Nanobody substitutions against a rhodanese domain-containing protein

This site on a rhodanese domain-containing protein from Eubacteriales posed a mixed chemical problem. A helical face set two acidic side chains among small and hydrophobic ones, with a polar loop nearby, so a binder had to cover greasy surface without leaving carboxylates stranded. All structures and changes in binding described here were predicted, and none was measured.

Target: MREEKLLNYLKTSCHGRENRKSGRELARTLGIHVKDLQKLVKRLRKKKKPIASDQYGYYYAATAAELCDSMDFLQGMADGLMEDIRNMRGSLNSYREKEGEQNG

Starting nanobody: QVQLVESGGGLVQPGGSLRLSCAASGFPISTYKVSWVRQAPGEGFEWVSSISRYGVVVDGDSAKGRFTTSRDDAKNTLYLQMSNLQPEDTGVYYCATAKYTGSGYEYDSWGQGTQVTVSS

Modelled complex:
């Protein structure tokens, strides 16, 4: 019900990038918390609905190009997280050195 | 290292055709959005077309109906098939990777360009 309400609102009132709405505005319109909105968007995407987003908000993609732009935005965030993980992995060596000292 | 090399430019008569190639090395060409961009003498850059990492092509106004952008992932090469060329199409044609910056795209890596000249 909430999921379908969000989908219908995006299709009718947020169709295309120029009609994107912030997560705060969408949550207010639907009478839900922003955290719940994010969960609904994930569920819709899992069902292959073309729910696009960027740093300014959410919209129903009007074209394949708009969806690809949103996927590139999400890829950029994913790339940043992978870089963080890689850097954090580099820190593991200090723990191996401390474990060696403790065993000694 | 990312490297792009354009080729296939030349002199052609109005109404003629050319196929430009953009060979990528150091990375799979399909890991970036890649654009064709041109620069006429004494003018700024004009976006011609783009292909997303997912294979979706978007044409600029100058390319619609005349130019076809494609990508061959096995050859790691982007193509621009140009037809019905006119003198206004004269310029240096570049391929460039596009990087999403959060509010739009910036061109990241550029080739050296290939000259296209359309004159009778």
């Amino acid at each position: 019900m909430r999921e379908e309400k969000l989908l219908n609102y995006l299709k009718t009132s947020c169709h295309g990038r120029e009609n994107r709405k912030s997560g705060r505005e969408l949550a207010r319109t639907l009478g839900i918390h922003v955290k719940d909105l994010q969960k609904l968007v994930k569920r819709l995407r899992k069902k292959k609905k073309p729910i696009a987003s960027d740093q300014y908000g959410y919209y129903y993609a009007a074209t394949a190009a708009e969806l690809c732009d949103s996927m590139d935005f999400l890829q950029g965030m994913a790339d940043g997280l992978m870089e963080d993980i890689r850097n954090m992995r580099g820190s593991l060596n200090s723990y191996r050195e401390k474990e060696g000292e403790q065993n000694g | 290292q990312v490297q792009l090399v354009e080729s296939g430019g030349g002199l052609v008569q109005p109404g003629g055709s050319l196929r430009l190639s953009c060979a990528a090395s150091g990375f799979p060409i399909s890991t970036y959005k890649v654009s064709w961009v041109r620069q006429a003498p004494g003018e700024g850059f004009e976006w011609v077309s783009s292909i997303s990492r997912y294979g979706v092509v978007v044409d600029g106004d100058s390319a619609k109906g005349r130019f076809t952008t494609s990508r061959d992932d096995a050859k790691n090469t982007l193509y621009l098939q140009m037809s019905n060329l006119q003198p206004e199409d004269t310029g240096v044609y570049y391929c460039a990777t596009a990087k999403y910056t959060g509010s739009g795209y910036e061109y990241d890596s550029w080739g050296q360009g290939t000259q296209v000249t359309v004159s009778s």

Numbering ran sequentially along each chain, not by an antibody scheme. At the start, the binder's CDR2 lay along target A64, C68, M71 and Q75, with binder R53 salt-bridged to target D72. K33 in CDR1 paired with target D69. In CDR3, Y100 rested on target F73, Y105 hydrogen-bonded to both aspartates, and the G102 backbone bonded to target Q55. All substitutions were in the binder.

The S52Y variant's predicted affinity rose above that of the starting design. In CDR2, serine had touched only target C68, whereas tyrosine covered A65, C68 and D69 and hydrogen-bonded to D69, a likely source of the gain. Binder Y54 also picked up packing and a hydrogen bond with target D72, while K33 lost its salt bridge. This variant became the current lead.

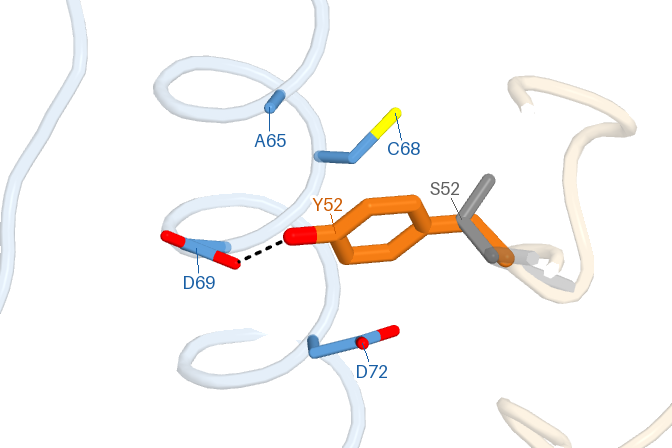
S52->Y beside target A65, C68, D69 and D72, with the old side chain gray, the new one orange and target residues blue. Dashes in these pictures mark polar contacts in a single prediction; the text goes by what most predictions agree on, which may be fewer bonds.

When Y105->F was made, predicted binding went down. Phenylalanine kept the ring but lacked the hydroxyl for bonding to target D69 and D72, which probably explained the loss. The variant could not be placed reliably on the target.

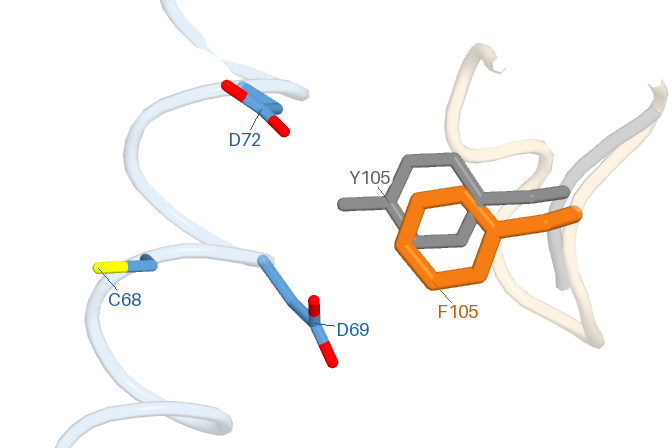
Y105->F with target C68, D69 and D72.

Compared with the current lead, the binder carrying Y52->V showed a large loss of predicted affinity. No dependable complex emerged. Valine was presumably too short to span target A65 to D69, and its side chain could not hydrogen-bond.

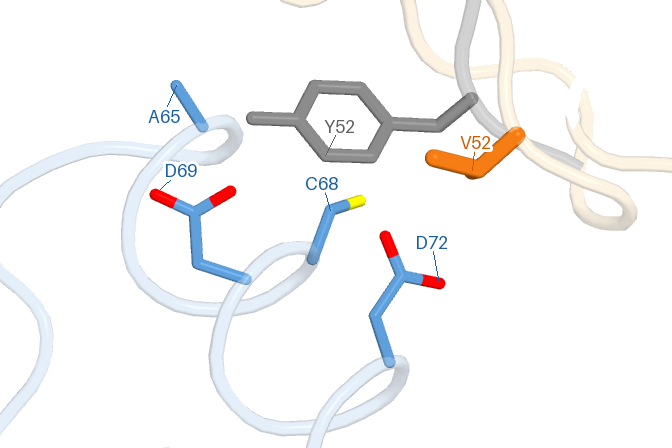
Y52->V with target A65, C68, D69 and D72.

The K33->V variant was predicted to bind far less tightly than the current lead. Its position on the target was uncertain, and since the lysine had by then only grazed target D69 and D72, the contacts did not explain so large a drop.

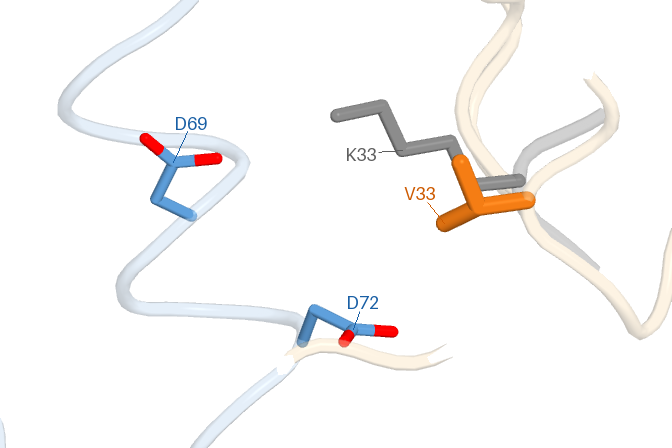
K33->V with target D69 and D72.

The Y52->R variant's computed affinity sank far below the current lead's, with no settled binding mode. Arginine might in principle have paired with target D69, but a flexible, charged chain was apparently a poor replacement for a ring lying over A65 and C68.

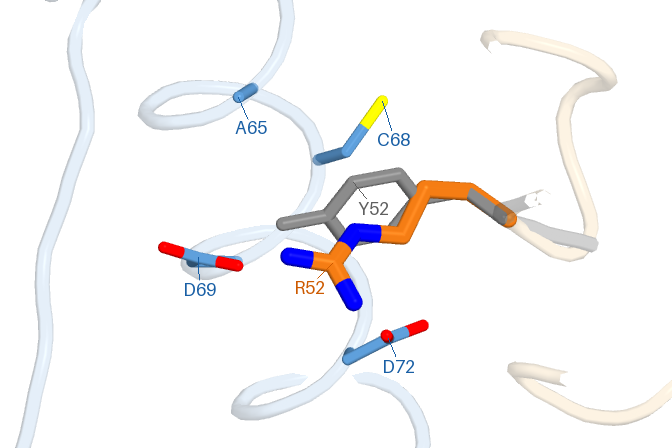
Y52->R laid onto the earlier design's pose, with target A65, C68, D69 and D72.

With Y54->F, modelled binding went down. This CDR2 tyrosine had packed against target C68, M71 and D72, and had hydrogen-bonded to D72 and to the backbone at M71 and D72. The new arrangement was uncertain, but the missing hydroxyl suggested that a polar group mattered here.

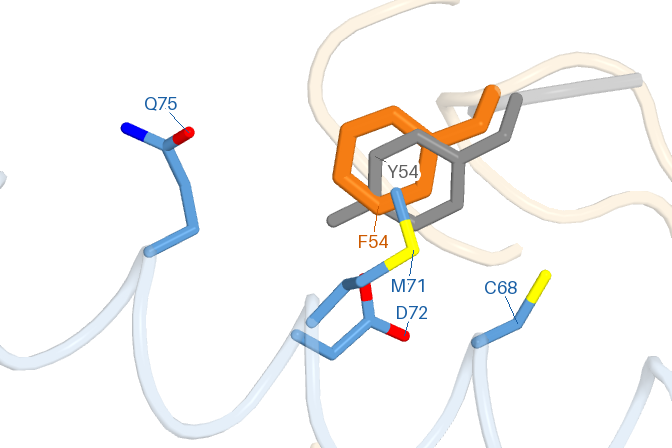
Y54->F with target C68, M71, D72 and Q75.

Relative to the current lead, Y52->E/V56->I brought a large predicted loss of affinity. Glutamate would have put negative charge beside target D69, and isoleucine added bulk where valine had sat against A64 and C68. No reliable complex was obtained, and the two effects could not be separated.

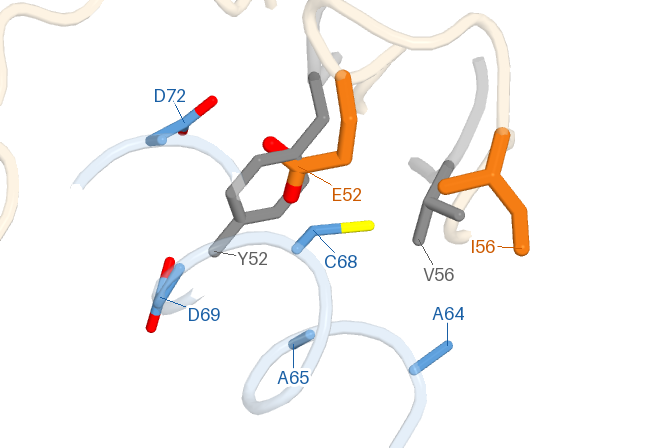
Y52->E/V56->I with target A64, A65, C68, D69 and D72.

The Y52->K/V58->L variant was expected to bind far more weakly than the current lead, and it too lacked a trustworthy placement. Binder V58 in CDR2 had only brushed target A65, so losing the tyrosine seemed the likelier cause, though neither substitution was tested alone.

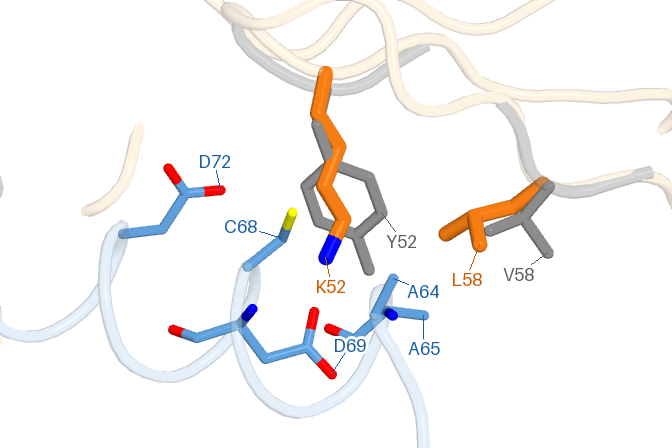
Y52->K/V58->L laid onto the earlier design's pose, with target A64, A65, C68, D69 and D72.

The R53->F/Y100->R variant's predicted affinity fell far below the current lead's. The pair removed both the arginine that bridged to target D72 and touched Q75, and the ring that lay on D72 and F73. Either could have mattered, and the new contacts remained unresolved.

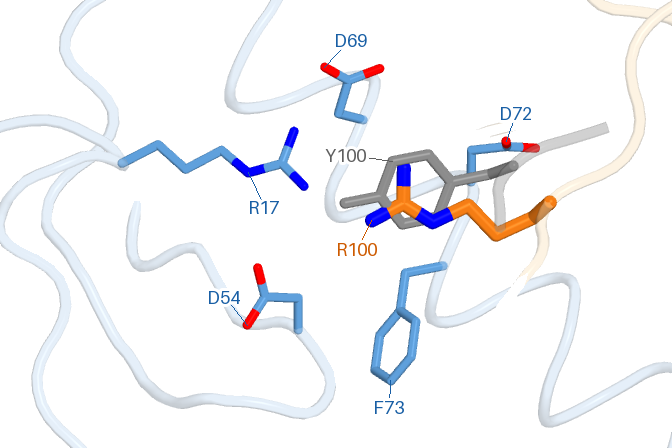
The Y100->R substitution with target R17, D54, D69, D72 and F73.

When Y54->G was made, computed binding dropped sharply and no clear docking was found. Glycine left no side chain to cover target C68 and M71 or bond to D72. A larger loss than with phenylalanine suggested that the ring counted as well as the hydroxyl.

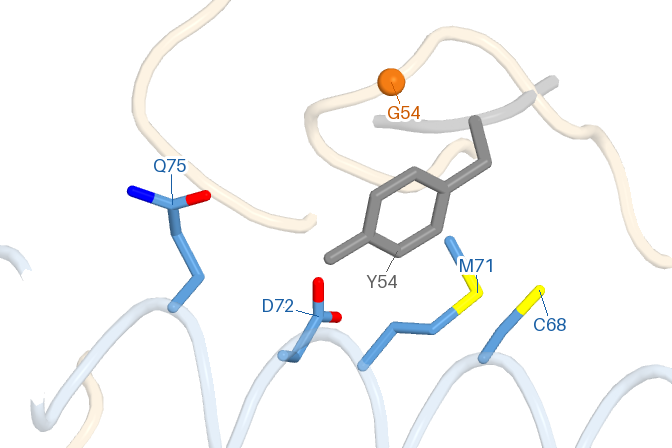
Y54->G with target C68, M71, D72 and Q75.

Compared with the current lead, the binder carrying Y54->W showed a gain in predicted affinity. Tryptophan gave up the bonds to the target backbone and the packing on D72, but kept C68 and M71, reached Q75, and still hydrogen-bonded to D72. The indole plausibly suited this patch by combining a broader face with an NH donor. It was carried forward.

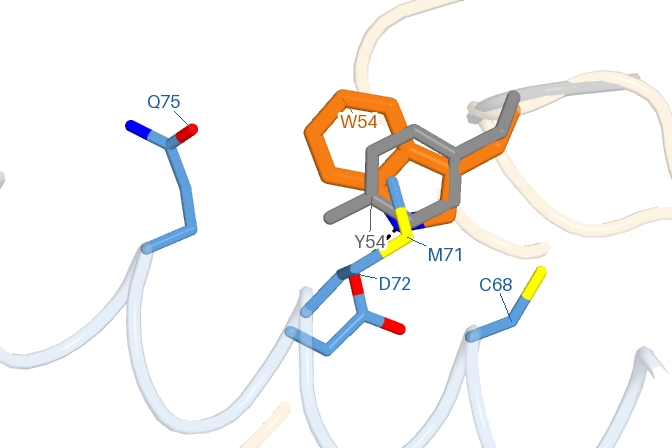
Y54->W with target C68, M71, D72 and Q75.

The K33->G/S103->N variant was predicted to bind more tightly than the current lead. In CDR3, serine had scarcely reached target Q55, whereas the longer asparagine hydrogen-bonded to it. Neither lysine nor glycine at binder position 33 held a steady contact, and binder R53 lost its salt bridge to D72. The new bond was a plausible contributor, but neither substitution could be credited alone. Both joined the current lead.

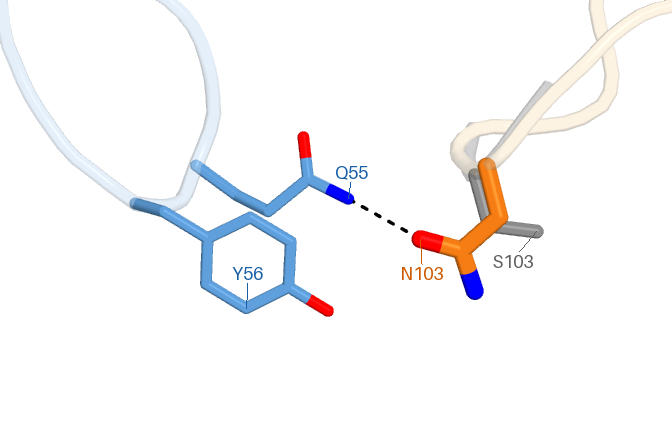
The S103->N substitution with target Q55 and Y56.

The R53->L/V56->M variant's modelled affinity sank far below the current lead's. Arginine had still packed against target Q75, and valine against A64 and C68. A nonpolar residue near D72 or a longer one against the helix could have been responsible, but the complex was too uncertain to tell.

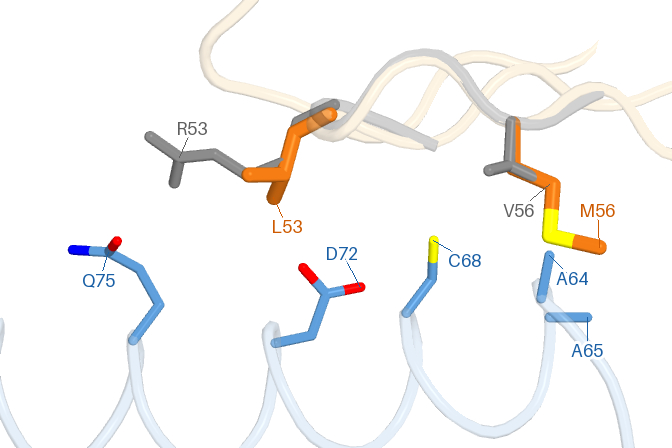
R53->L/V56->M laid onto the earlier design's pose, with target A64, A65, C68, D72 and Q75.

With Y52->E by itself, predicted binding went down steeply and no stable placement emerged. Glutamate thus needed no second substitution to cause a loss, probably because it removed the ring and faced target D69 with a like charge.

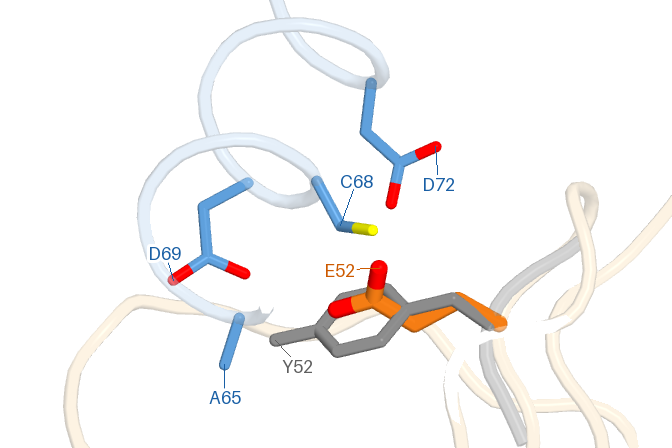
Y52->E laid onto the earlier design's pose, with target A65, C68, D69 and D72.

Against the current lead, Y52->N showed a large loss of computed affinity, again without a reliable complex. Asparagine was neutral and could donate a hydrogen bond, so polarity alone seemed insufficient without tyrosine's reach across target A65, C68 and D69.

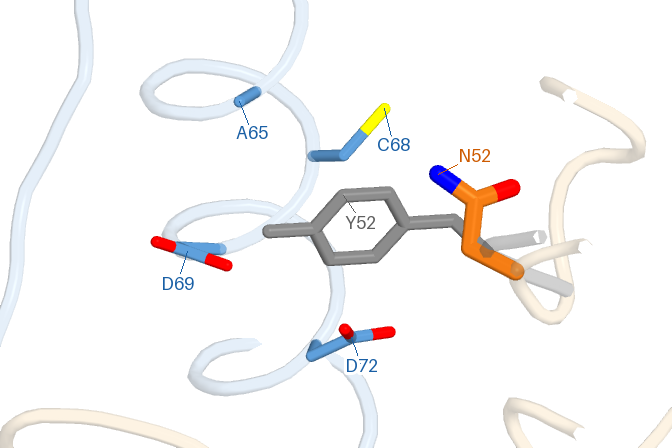
Y52->N with target A65, C68, D69 and D72.

The Y100->V/Y105->R variant was expected to bind far less tightly than the current lead. Valine packed on target D69 instead of D72 and F73, and arginine only grazed D69 where tyrosine had bonded to both aspartates. Binder G102 and N103 found new hydrogen bonds to target R17 and Y56, respectively, but the N103 bond to Q55 and the W54 contact with Q75 disappeared. The rearrangement apparently did not make up for the two rings.

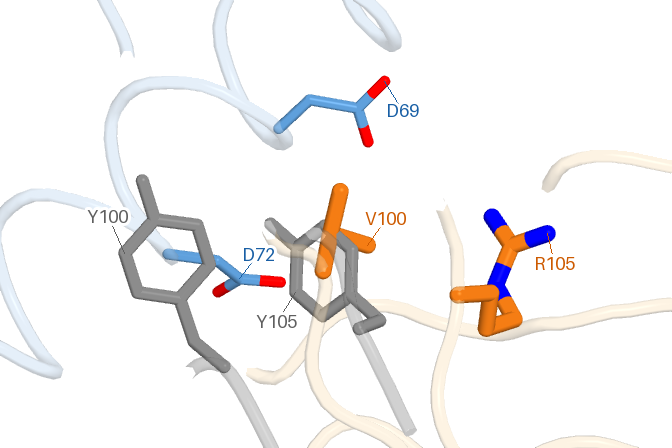
Y100->V/Y105->R with target D69 and D72, the old binder laid onto the new pose.

The Y105->L variant's predicted affinity dropped far below the current lead's. Leucine made no lasting contact where tyrosine had bonded to target D69 and D72 and packed on D72, and binder N103 lost its bond to Q55. A purely hydrophobic side chain seemed ill suited to this acidic spot.

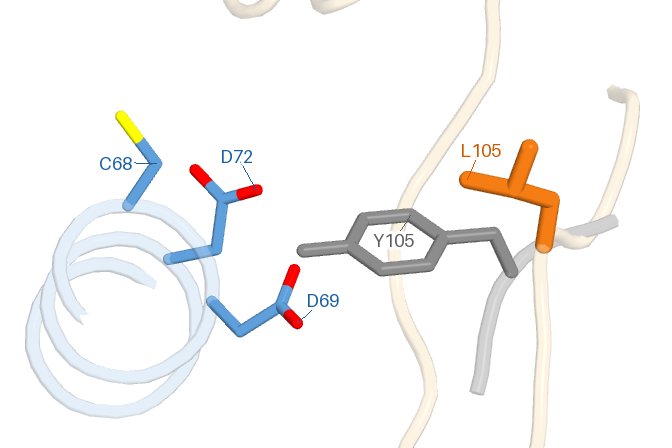
Y105->L with target C68, D69 and D72.

When R53->T was made, modelled binding fell heavily and the complex became uncertain. Arginine's only remaining contact had been packing on target Q75, which hardly explained the size of the loss. Its length, or its charge near the acidic helix, may have helped.

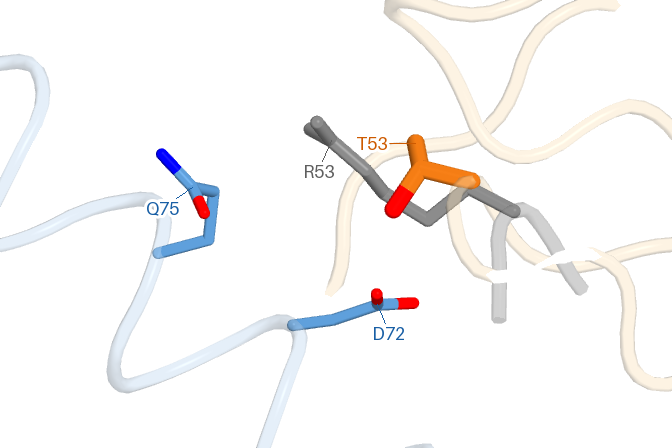
R53->T with target D72 and Q75.

Compared with the current lead, the reversion Y52->S showed a large loss of predicted affinity. Serine again touched only target C68, giving up A65 and D69, which suggested that the later substitutions had not made the tyrosine dispensable.

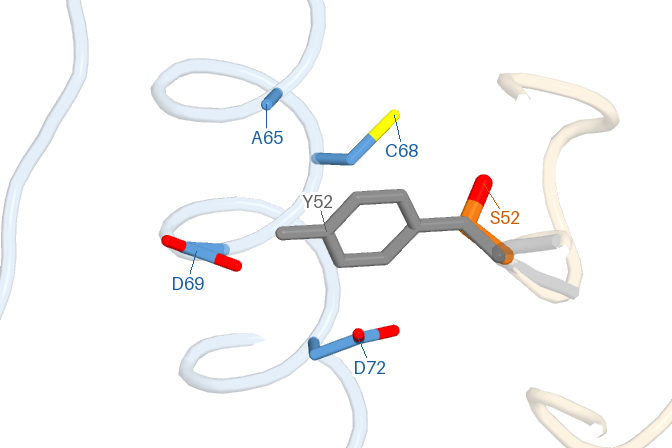
Y52->S with target A65, C68, D69 and D72.

The best design overall carried K33->G/S52->Y/Y54->W/S103->N. It was predicted to bind far better than the start, although its interface was modelled with only moderate confidence.

Final nanobody: QVQLVESGGGLVQPGGSLRLSCAASGFPISTYGVSWVRQAPGEGFEWVSSIYRWGVVVDGDSAKGRFTTSRDDAKNTLYLQMSNLQPEDTGVYYCATAKYTGNGYEYDSWGQGTQVTVSS

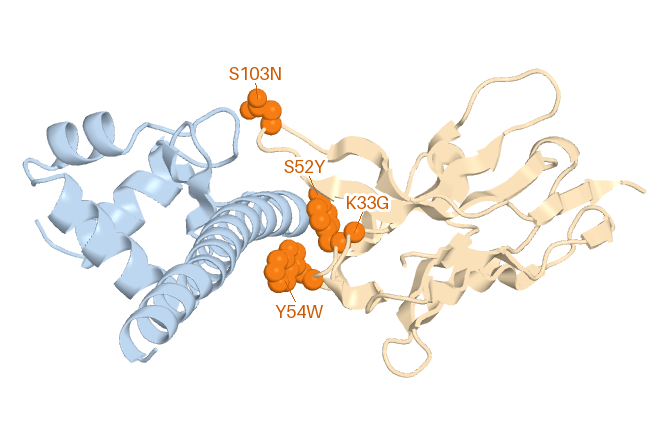
The final complex, with the target pale blue, the binder pale orange and side chains that differ from the start as orange spheres.

Overall, the predictions favored aromatic side chains that could also donate a hydrogen bond to the target's aspartates: binder Y52 over A65, C68 and D69, W54 over C68, M71 and Q75 with a bond to D72, and Y105 engaging both D69 and D72. They also favored keeping binder R53 against target Q75. The final design retained V56 on target A64 and C68 and Y100 on D72 and F73, and its G102 backbone and N103 bonded to Q55, though no single substitution tested these positions.

The predictions disfavored small, aliphatic or charged replacements at binder position 52, loss of the donor at 54 or 105, and threonine at 53. At position 33, valine fared badly, while glycine was accepted alongside N103. Positive charge at 52 or 105 was not enough for this acidic face, which appeared to prefer a ring and a donor on the same side chain.